# Antibody Fv design against an ArsR family regulator

The target is an ArsR family transcriptional regulator from a Candidatus Bathyarchaeota archaeon.

Target sequence (residues unprefixed): MEIEEVFSSKPRMKILRLVARLGALNVSDIARRIKLNYSTTNQHLKLLEAEGILQQRVYGRIRIYRFNDGAPKAIAVKNLIETWEQNK

Starting Fv (heavy chain H:, light chain L:, each numbered sequentially): VH: EVQLVESGGDLVKPGGSLKLSCAASGFAFNLYAMSWVRQTPDKRLEWVATISRDGSSKYYPDTVKGRFTISRDNAKNTLYLQMSSLKSEDTAMYYCTRAYGYDDEVYSYMAYWGQGTSVTVSS VL: NIMMTQSPSSLAVSAGEKVTMNCKSSQSFYDDDIDLYRLAWYQQKPGQSPKLLIYWGFLQASGVPDRFTGSGSGTDFTLTISSVQTEDLAVYYCHQTDPDGQNTFGGGTKLEIK

Folding the sequences together gives this model.
Amino acid sequence: MEIEEVFSSKPRMKILRLVARLGALNVSDIARRIKLNYSTTNQHLKLLEAEGILQQRVYGRIRIYRFNDGAPKAIAVKNLIETWEQNK
Amino acid sequence: EVQLVESGGDLVKPGGSLKLSCAASGFAFNLYAMSWVRQTPDKRLEWVATISRDGSSKYYPDTVKGRFTISRDNAKNTLYLQMSSLKSEDTAMYYCTRAYGYDDEVYSYMAYWGQGTSVTVSS
Amino acid sequence: NIMMTQSPSSLAVSAGEKVTMNCKSSQSFYDDDIDLYRLAWYQQKPGQSPKLLIYWGFLQASGVPDRFTGSGSGTDFTLTISSVQTEDLAVYYCHQTDPDGQNTFGGGTKLEIK
Repeated sequence: MEIEEVFSSKPRMKILRLVARLGALNVSDIARRIKLNYSTTNQHLKLLEAEGILQQRVYGRIRIYRFNDGAPKAIAVKNLIETWEQNK
Repeated sequence: EVQLVESGGDLVKPGGSLKLSCAASGFAFNLYAMSWVRQTPDKRLEWVATISRDGSSKYYPDTVKGRFTISRDNAKNTLYLQMSSLKSEDTAMYYCTRAYGYDDEVYSYMAYWGQGTSVTVSS
Repeated sequence: NIMMTQSPSSLAVSAGEKVTMNCKSSQSFYDDDIDLYRLAWYQQKPGQSPKLLIYWGFLQASGVPDRFTGSGSGTDFTLTISSVQTEDLAVYYCHQTDPDGQNTFGGGTKLEIK
């Protein structure tokens, strides 16, 4: 997926900023905090997982997303967000 | 790479004072809550203090409240612990720690730990 | 206020064996606001600083081998090592943060390798 397609979505950018800030979150909590329904939120999360930026962990019925810290794309995105937040 | 380096540990007498420092590098220091955790000679871990990313909120257990002050200098990427009225039970290895995420309100897992600095309180 | 109890205080096993250790709290680890458990496990190898191993009760920290798993619910949690390696010799601590920002550690479980 092209970089502009990944980063042109406000919901996806809100998800990335939220996960960077909190470290890891379950899907329901992400949906509540960005004010989207569960299904739409899950679609964005699956896209970010498929791009190797986030990774999912499953424990029973709880699905958690966090940055994929070993992946170069995930490291770069997290660094972008942190640099931006540090200099606001 | 996240690095935390503590310094300032020493041998002090009961009733004395000591200021510990923690030099931080490899991350956006001013975004993260920071904590001090100590390990007593019997290997028990005890949380000592937490400070929010801008320093506006500080948290202590009752065992050190009123005697210890956590502070930070975000321009110098340095965390401090000012200790006063020291007691023998304050003898421990003191670790500087960083939170996992950078939201002061949510979670304070000690994701990164320094090497520690040793404090001995003895007559 | 929170009391945290770990068991056993120590154990010794051979490499390749399965190990379980327990953490109990006087207060539930569950946080209703985030639907997650505020329970972490730390590993401290001899001569080293503690290292975050498991957080939110079951989520492995980055770089932690899959043989380490957290499980449990309510006030009772377990750390399991499915096939112990010699490098797993350490003391393991559980930890809870309450909503008021107070932090409590368990007394630790010392794991030795025969």

All structures and effects on binding are computed predictions, not measurements.

## Step 1: L:Trp56→Phe

Mutant L:Trp56→Phe shows enhanced predicted binding and becomes the parent, the design that further changes build on. In CDR-L2, tryptophan only grazes target Ala24, while the smaller phenyl ring rests against it. This small difference does not clearly explain the gain.

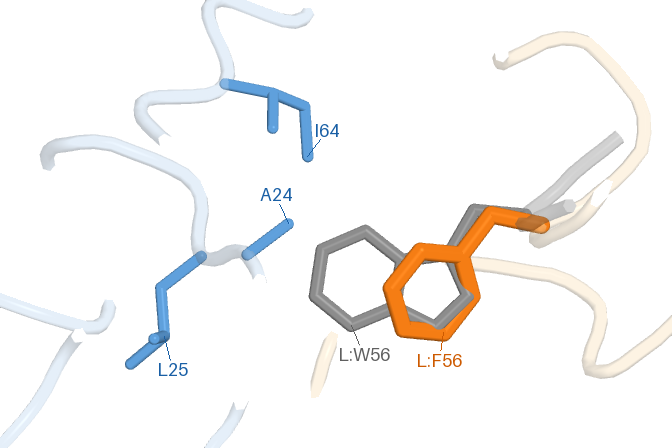
L:Trp56→Phe, with the old side chain gray, the new one orange and target Ala24, Leu25 and Ile64 blue. These views use one predicted model apiece and draw its polar contacts as dashes; the description keeps to bonds found in a majority of the models.

## Step 2: H:Tyr32→Leu

Owing to H:Tyr32→Leu, the modelled complex weakens greatly, and the parent stays. The CDR-H1 tyrosine lies against target Glu82 and hydrogen-bonds to it. Leucine has no hydroxyl and merely brushes Arg21. The pose shifts: H:Tyr102 loses its backbone bond to Arg21, and H:Arg53 brings a like charge near that arginine. The tyrosine probably helps anchor the heavy chain.

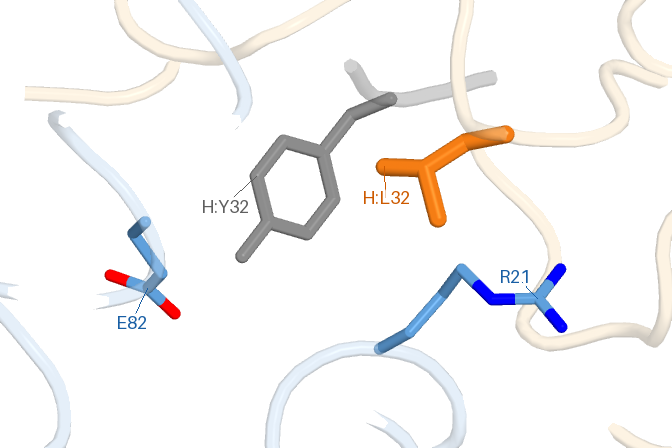
H:Tyr32→Leu with target Arg21 and Glu82.

## Step 3: H:Tyr100→Ser

With H:Tyr100→Ser, affinity is expected to stay about the same, so the parent is kept. The CDR-H3 ring covers target Gly23, whereas serine makes no lasting contact. The Gly23 contact appears dispensable.

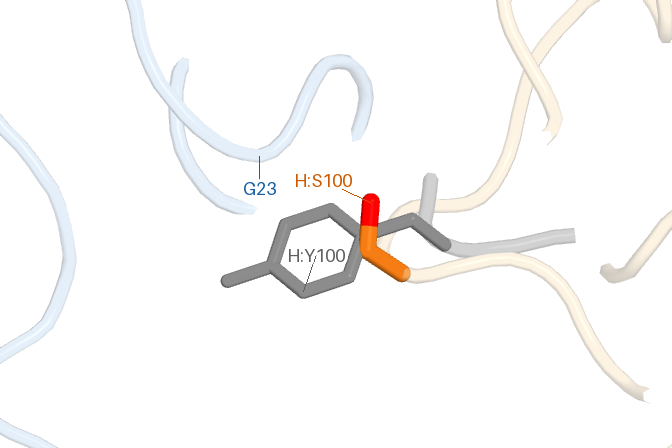
H:Tyr100→Ser with target Gly23.

## Step 4: H:Gly101→Thr/L:Ile34→Arg/L:Leu36→Met

This triple mutant shows enhanced predicted binding and is the new parent. In CDR-H3, H:Thr101 supplies a side chain that meets target Leu22. In CDR-L1, L:Arg34 keeps the backbone bond to Asn26, lies along Leu22 and Leu25, and hydrogen-bonds to the backbone of Leu22 and Ala24. L:Met36 retains Ile64, while the Ile62 contact passes to L:Asp35.

Arginine's aliphatic stem and hydrogen-donating tip plausibly suit this mix of leucines and carbonyls, but no single change can be credited.

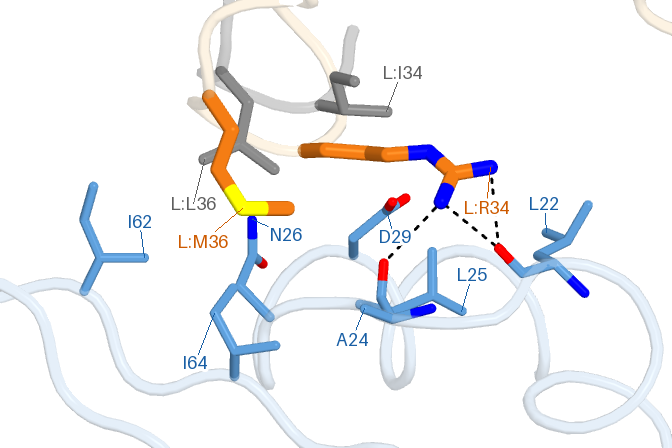
L:Ile34→Arg/L:Leu36→Met with target Leu22, Ala24, Leu25, Asn26, Ile62 and Ile64.

## Step 5: H:Tyr109→Phe

After H:Tyr109→Phe, the modelled complex holds about as before, and the parent stays. Neither ring at this CDR-H3 position steadily touches the target, which may be why the hydroxyl matters little. L:Gly72 loses its backbone bond to target Tyr59 at no evident cost.

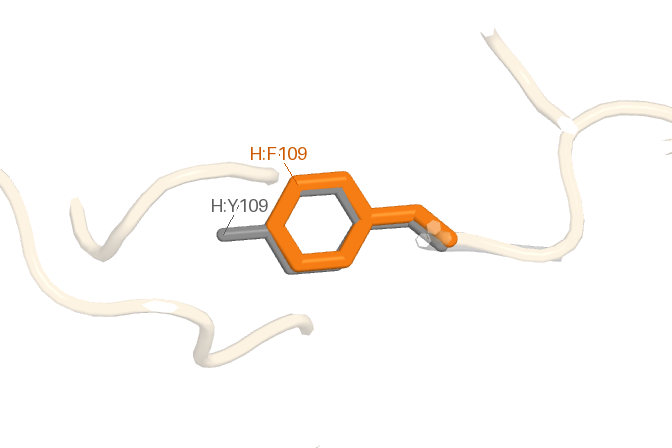
H:Tyr109→Phe, with no target residue near enough to draw.

## Step 6: H:Tyr32→Phe/H:Asp103→Leu/L:Leu59→Pro

With these changes, affinity is predicted to fall sharply, and none is kept. The variant cannot be placed reliably on the target, so only the parent's contacts offer clues. Phenylalanine lacks the hydroxyl that bonds to target Glu82, leucine removes a negative charge beside Arg21, and proline constrains CDR-L2 where L:Leu59 meets Arg57 and Ile64. Any of these could contribute.

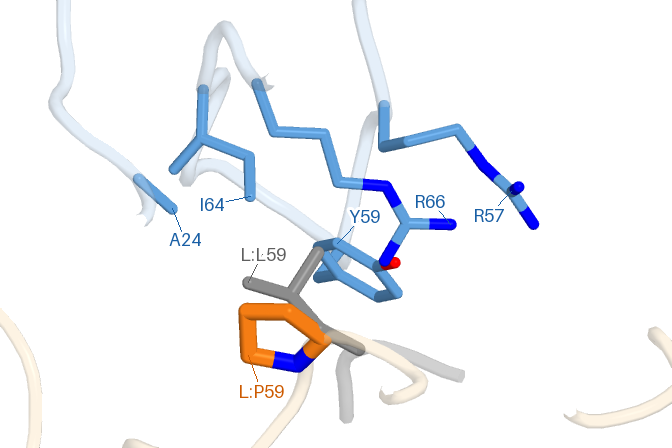
L:Leu59→Pro with target Arg57, Tyr59, Ile64 and Arg66.

## Step 7: H:Ala28→Phe/H:Tyr100→Met/L:Asp33→Gly

Computed binding is enhanced in this mutant, which becomes the parent. In CDR-H1, alanine reaches only target Gln86, while H:Phe28 spans Glu82, Thr83 and Gln86 along a helix. H:Met100 gives up Gly23. L:Gly33 loses a salt bridge to Arg32 but keeps the backbone bond to Asn26. Broader helix coverage may outweigh these losses, though its effect is not isolated.

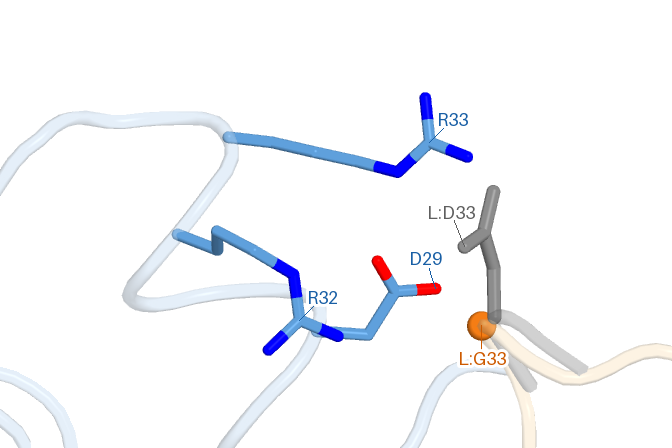
L:Asp33→Gly with target Asp29, Arg32 and Arg33.

## Step 8: H:Phe28→His/H:Leu31→Asn/H:Tyr102→Gln

Owing to these changes, the modelled complex weakens greatly, and the parent stands. H:His28 retains only target Gln86. H:Asn31 loses the leucine's contacts with Glu82, Glu85 and Gln86, and H:Gln102 holds Arg21 but releases Ala20, Glu82 and Glu85. The bond from H:Tyr32 to Glu82 also goes. Although polar, this helical surface seems to prefer bulky, less polar partners that lie against its side-chain carbons.

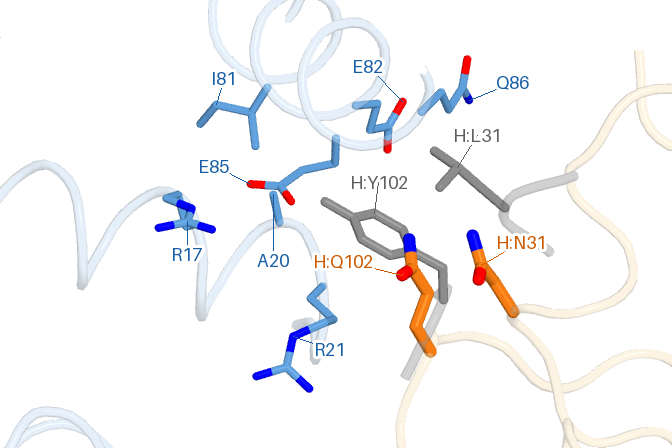
H:Tyr102→Gln/H:Leu31→Asn with target Ala20, Arg21, Glu82, Glu85 and Gln86.

## Step 9: H:Thr101→Tyr/H:Asp103→Gln/L:Asp35→Ala

With this combination, affinity is expected to decrease, so the parent is kept. H:Tyr101 adds target Gly23 to its Leu22 contact. H:Gln103 lies against Arg21 and Leu22 but lacks the backbone bond to Arg21, and L:Ala35 only skims Ile62, where aspartate sits closely. Losing either aspartate's interactions may cost more than the new ring provides.

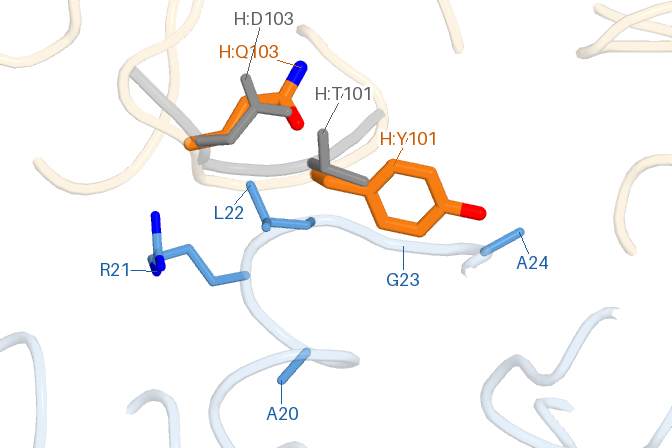
H:Thr101→Tyr/H:Asp103→Gln with target Arg21, Leu22 and Gly23.

## Step 10: L:Tyr37→Asp

Mutant L:Tyr37→Asp roughly preserves predicted binding and is not carried forward. Neither residue at this CDR-L1 position keeps contact with the target. Nearby, L:Gly33 loses its bond to target Asn26, and L:Arg34 leaves Leu25 and nears the like-charged Arg33. L:Phe58 gains Ile64, and the net effect appears small.

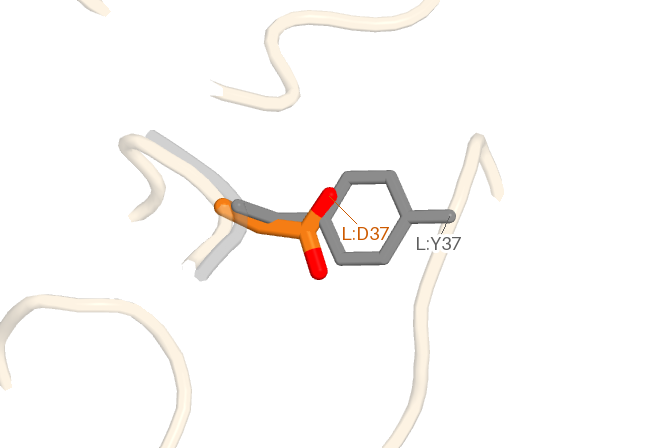
L:Tyr37→Asp, with no target residue within drawing range.

## Step 11: H:Leu31→Phe/H:Tyr32→Asn/L:Leu59→Thr

Owing to these changes, the complex is predicted to weaken severely, and the parent stays. In the parent, H:Leu31 covers target Glu82, Glu85 and Gln86, H:Tyr32 bonds to Glu82, and L:Leu59 meets Arg57. The variant's placement is too uncertain to assign contacts. Asparagine may be too short to replace the tyrosine, but the other changes could also be responsible.

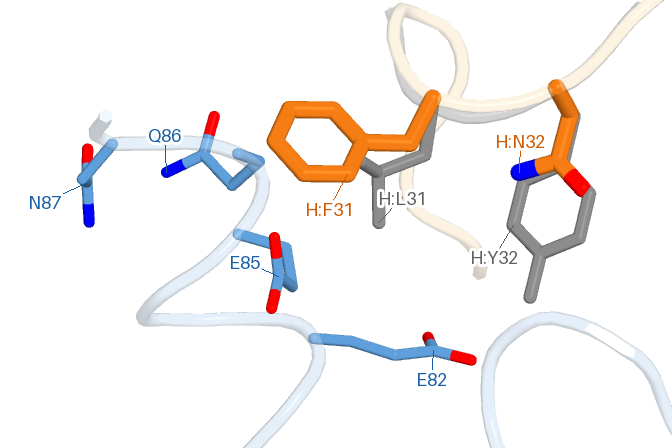
H:Leu31→Phe/H:Tyr32→Asn laid onto the parent's pose, with target Glu82, Glu85, Gln86 and Asn87.

## Step 12: L:Phe56→Trp

With L:Phe56→Trp, affinity is expected to increase, and this variant becomes the parent. Both rings only graze target Ala24, so the contacts do not explain the gain. The change reverses step 1, which suggests that any preference here depends on the surrounding residues.

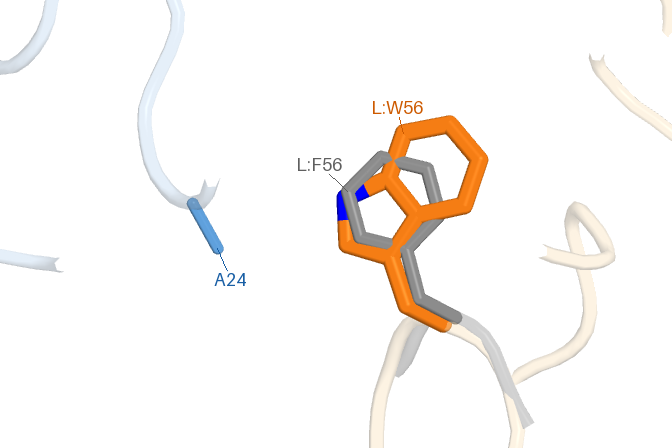
L:Phe56→Trp with target Ala24.

## Step 13: H:Tyr102→Leu

Mutant H:Tyr102→Leu shows diminished predicted binding and is dropped. Leucine keeps the backbone bond to target Arg21 and still touches Arg21 and Glu82, but loses Ala20 and Glu85. H:Leu31 also loses Gln86. The longer aromatic side chain probably bridges the two helical stretches more fully.

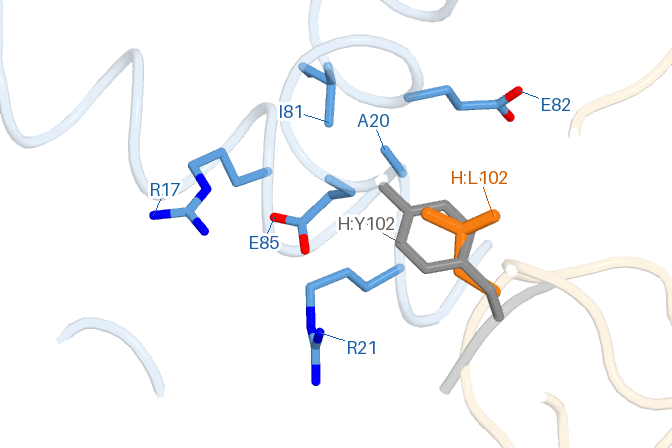
H:Tyr102→Leu with target Ala20, Arg21, Glu82 and Glu85.

## Step 14: H:Leu31→Tyr/H:Asp103→Tyr/L:Leu59→Met

Owing to this combination, the modelled complex weakens greatly, and the parent is retained. H:Tyr31 bonds to the backbone of target Glu85 and Gln86 but no longer lies against Glu82 or Glu85. H:Tyr103 touches Arg21 and Leu22 without the backbone bond, and L:Met59 adds Ile64 and Arg66 to its Arg57 contact.

Meanwhile, H:Tyr32 loses its bond to Glu82 and H:Tyr102 its backbone bond to Arg21. The new contacts may come at the expense of more valuable ones.

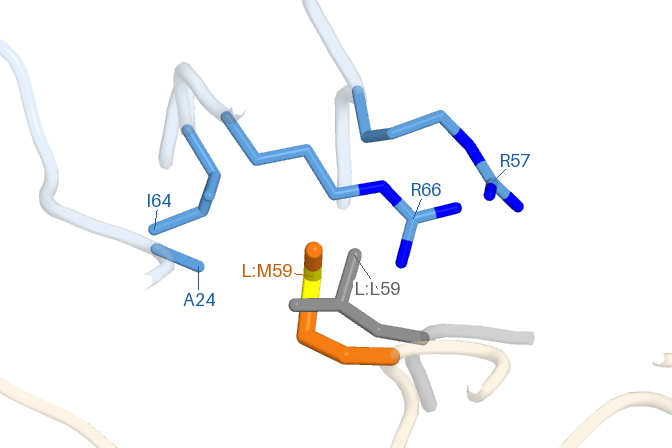
L:Leu59→Met with target Ala24, Arg57, Ile64 and Arg66.

## Step 15: H:Phe28→Leu/H:Thr101→Asn/L:Tyr55→Gly

With these changes, affinity is predicted to drop steeply, so none is adopted. H:Leu28 keeps target Glu82 and Gln86 but loses Thr83, while H:Asn101 still meets Leu22. Glycine removes the hydrogen bond from framework residue L:Tyr55 to Arg66. The backbone bond of H:Asp103 to Arg21 and the salt bridge of L:Asp35 to Arg61 also disappear. Losing the tyrosine is a plausible cause, but it is not tested alone.

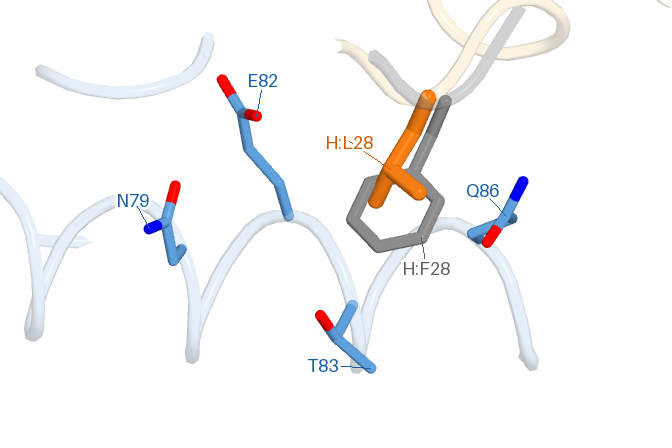
H:Phe28→Leu with target Asn79, Glu82, Thr83 and Gln86.

## Step 16: H:Tyr102→Phe/L:Asp35→Pro/L:Phe58→Trp

This mutant shows greatly diminished computed binding, and the parent stays. H:Phe102 covers the same target residues as tyrosine but loses the backbone bond to Arg21. L:Pro35 forfeits the Arg61 salt bridge and most contact with Ile62, and neighbouring L:Arg34 loses Leu25 and its bond to Asn26. L:Trp58 extends beyond Tyr59 to Arg57, Val58 and Ile64 without rescuing the variant. Proline may distort CDR-L1, though the three effects cannot be separated.

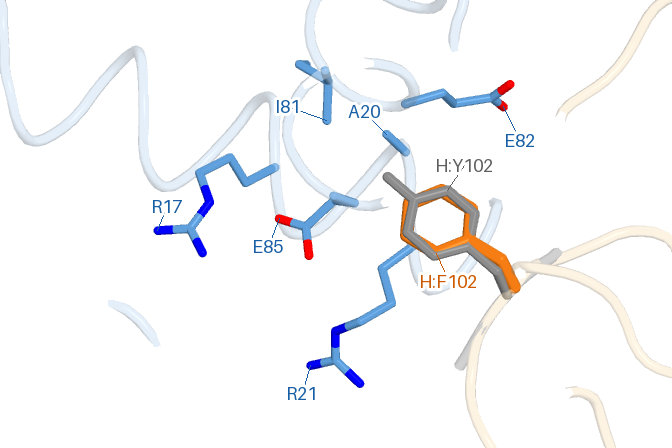
H:Tyr102→Phe with target Ala20, Arg21, Glu82 and Glu85.

## Resulting design

The best design is the parent from step 12, carrying H:Ala28→Phe/H:Tyr100→Met/H:Gly101→Thr/L:Asp33→Gly/L:Ile34→Arg/L:Leu36→Met, with L:Trp56 restored. Its predicted binding is far better than the starting Fv's, and its interface is modelled with confidence.

Final sequence: VH: EVQLVESGGDLVKPGGSLKLSCAASGFFFNLYAMSWVRQTPDKRLEWVATISRDGSSKYYPDTVKGRFTISRDNAKNTLYLQMSSLKSEDTAMYYCTRAMTYDDEVYSYMAYWGQGTSVTVSS VL: NIMMTQSPSSLAVSAGEKVTMNCKSSQSFYDDGRDMYRLAWYQQKPGQSPKLLIYWGFLQASGVPDRFTGSGSGTDFTLTISSVQTEDLAVYYCHQTDPDGQNTFGGGTKLEIK

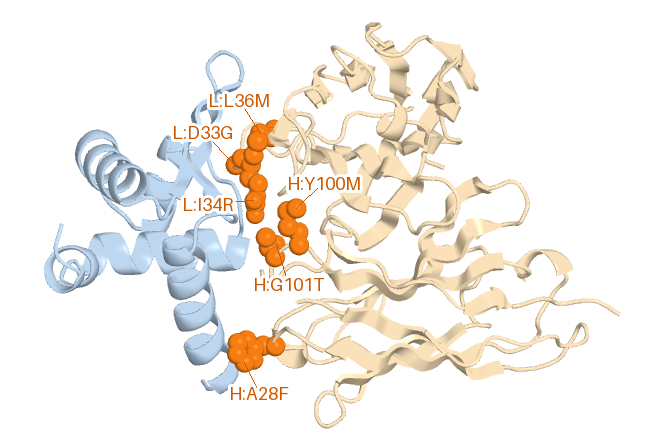
The whole final complex, with the target pale blue, the binder pale orange and side chains that differ from the start as orange spheres.

## What this target wants from a binder

Along the target helix from Glu82 to Gln86, the predictions favor aromatic or hydrophobic side chains such as H:Phe28 and H:Leu31. Single changes most directly support two tyrosines: H:Tyr32, which hydrogen-bonds to Glu82, and H:Tyr102, which links that helix to Ala20 and Arg21. In the favored arrangement, Arg21 forms backbone bonds with H:Tyr102 and H:Asp103 and a salt bridge with H:Asp104, while H:Thr101 meets Leu22.

On the light chain, where the evidence comes mostly from combined changes, the predictions favor a long hydrogen-bond donor (L:Arg34) at the backbone of Leu22 and Ala24, an acid (L:Asp35) facing Arg61, and a tyrosine (L:Tyr55) bonded to Arg66. Nonpolar L:Met36, L:Phe58 and L:Leu59 cover the target's strand residues Ile64, Tyr59 and Arg57.

Positions H:100, H:109 and L:37 tolerate the changes tried, and L:56 shows no fixed preference between phenylalanine and tryptophan. The predictions argue against replacing H:Tyr32 or H:Tyr102 and, less directly, against small polar residues facing the helix, prolines in the contacting light-chain loops, and added bulk that costs the hydrogen bonds to Arg21 and Glu82.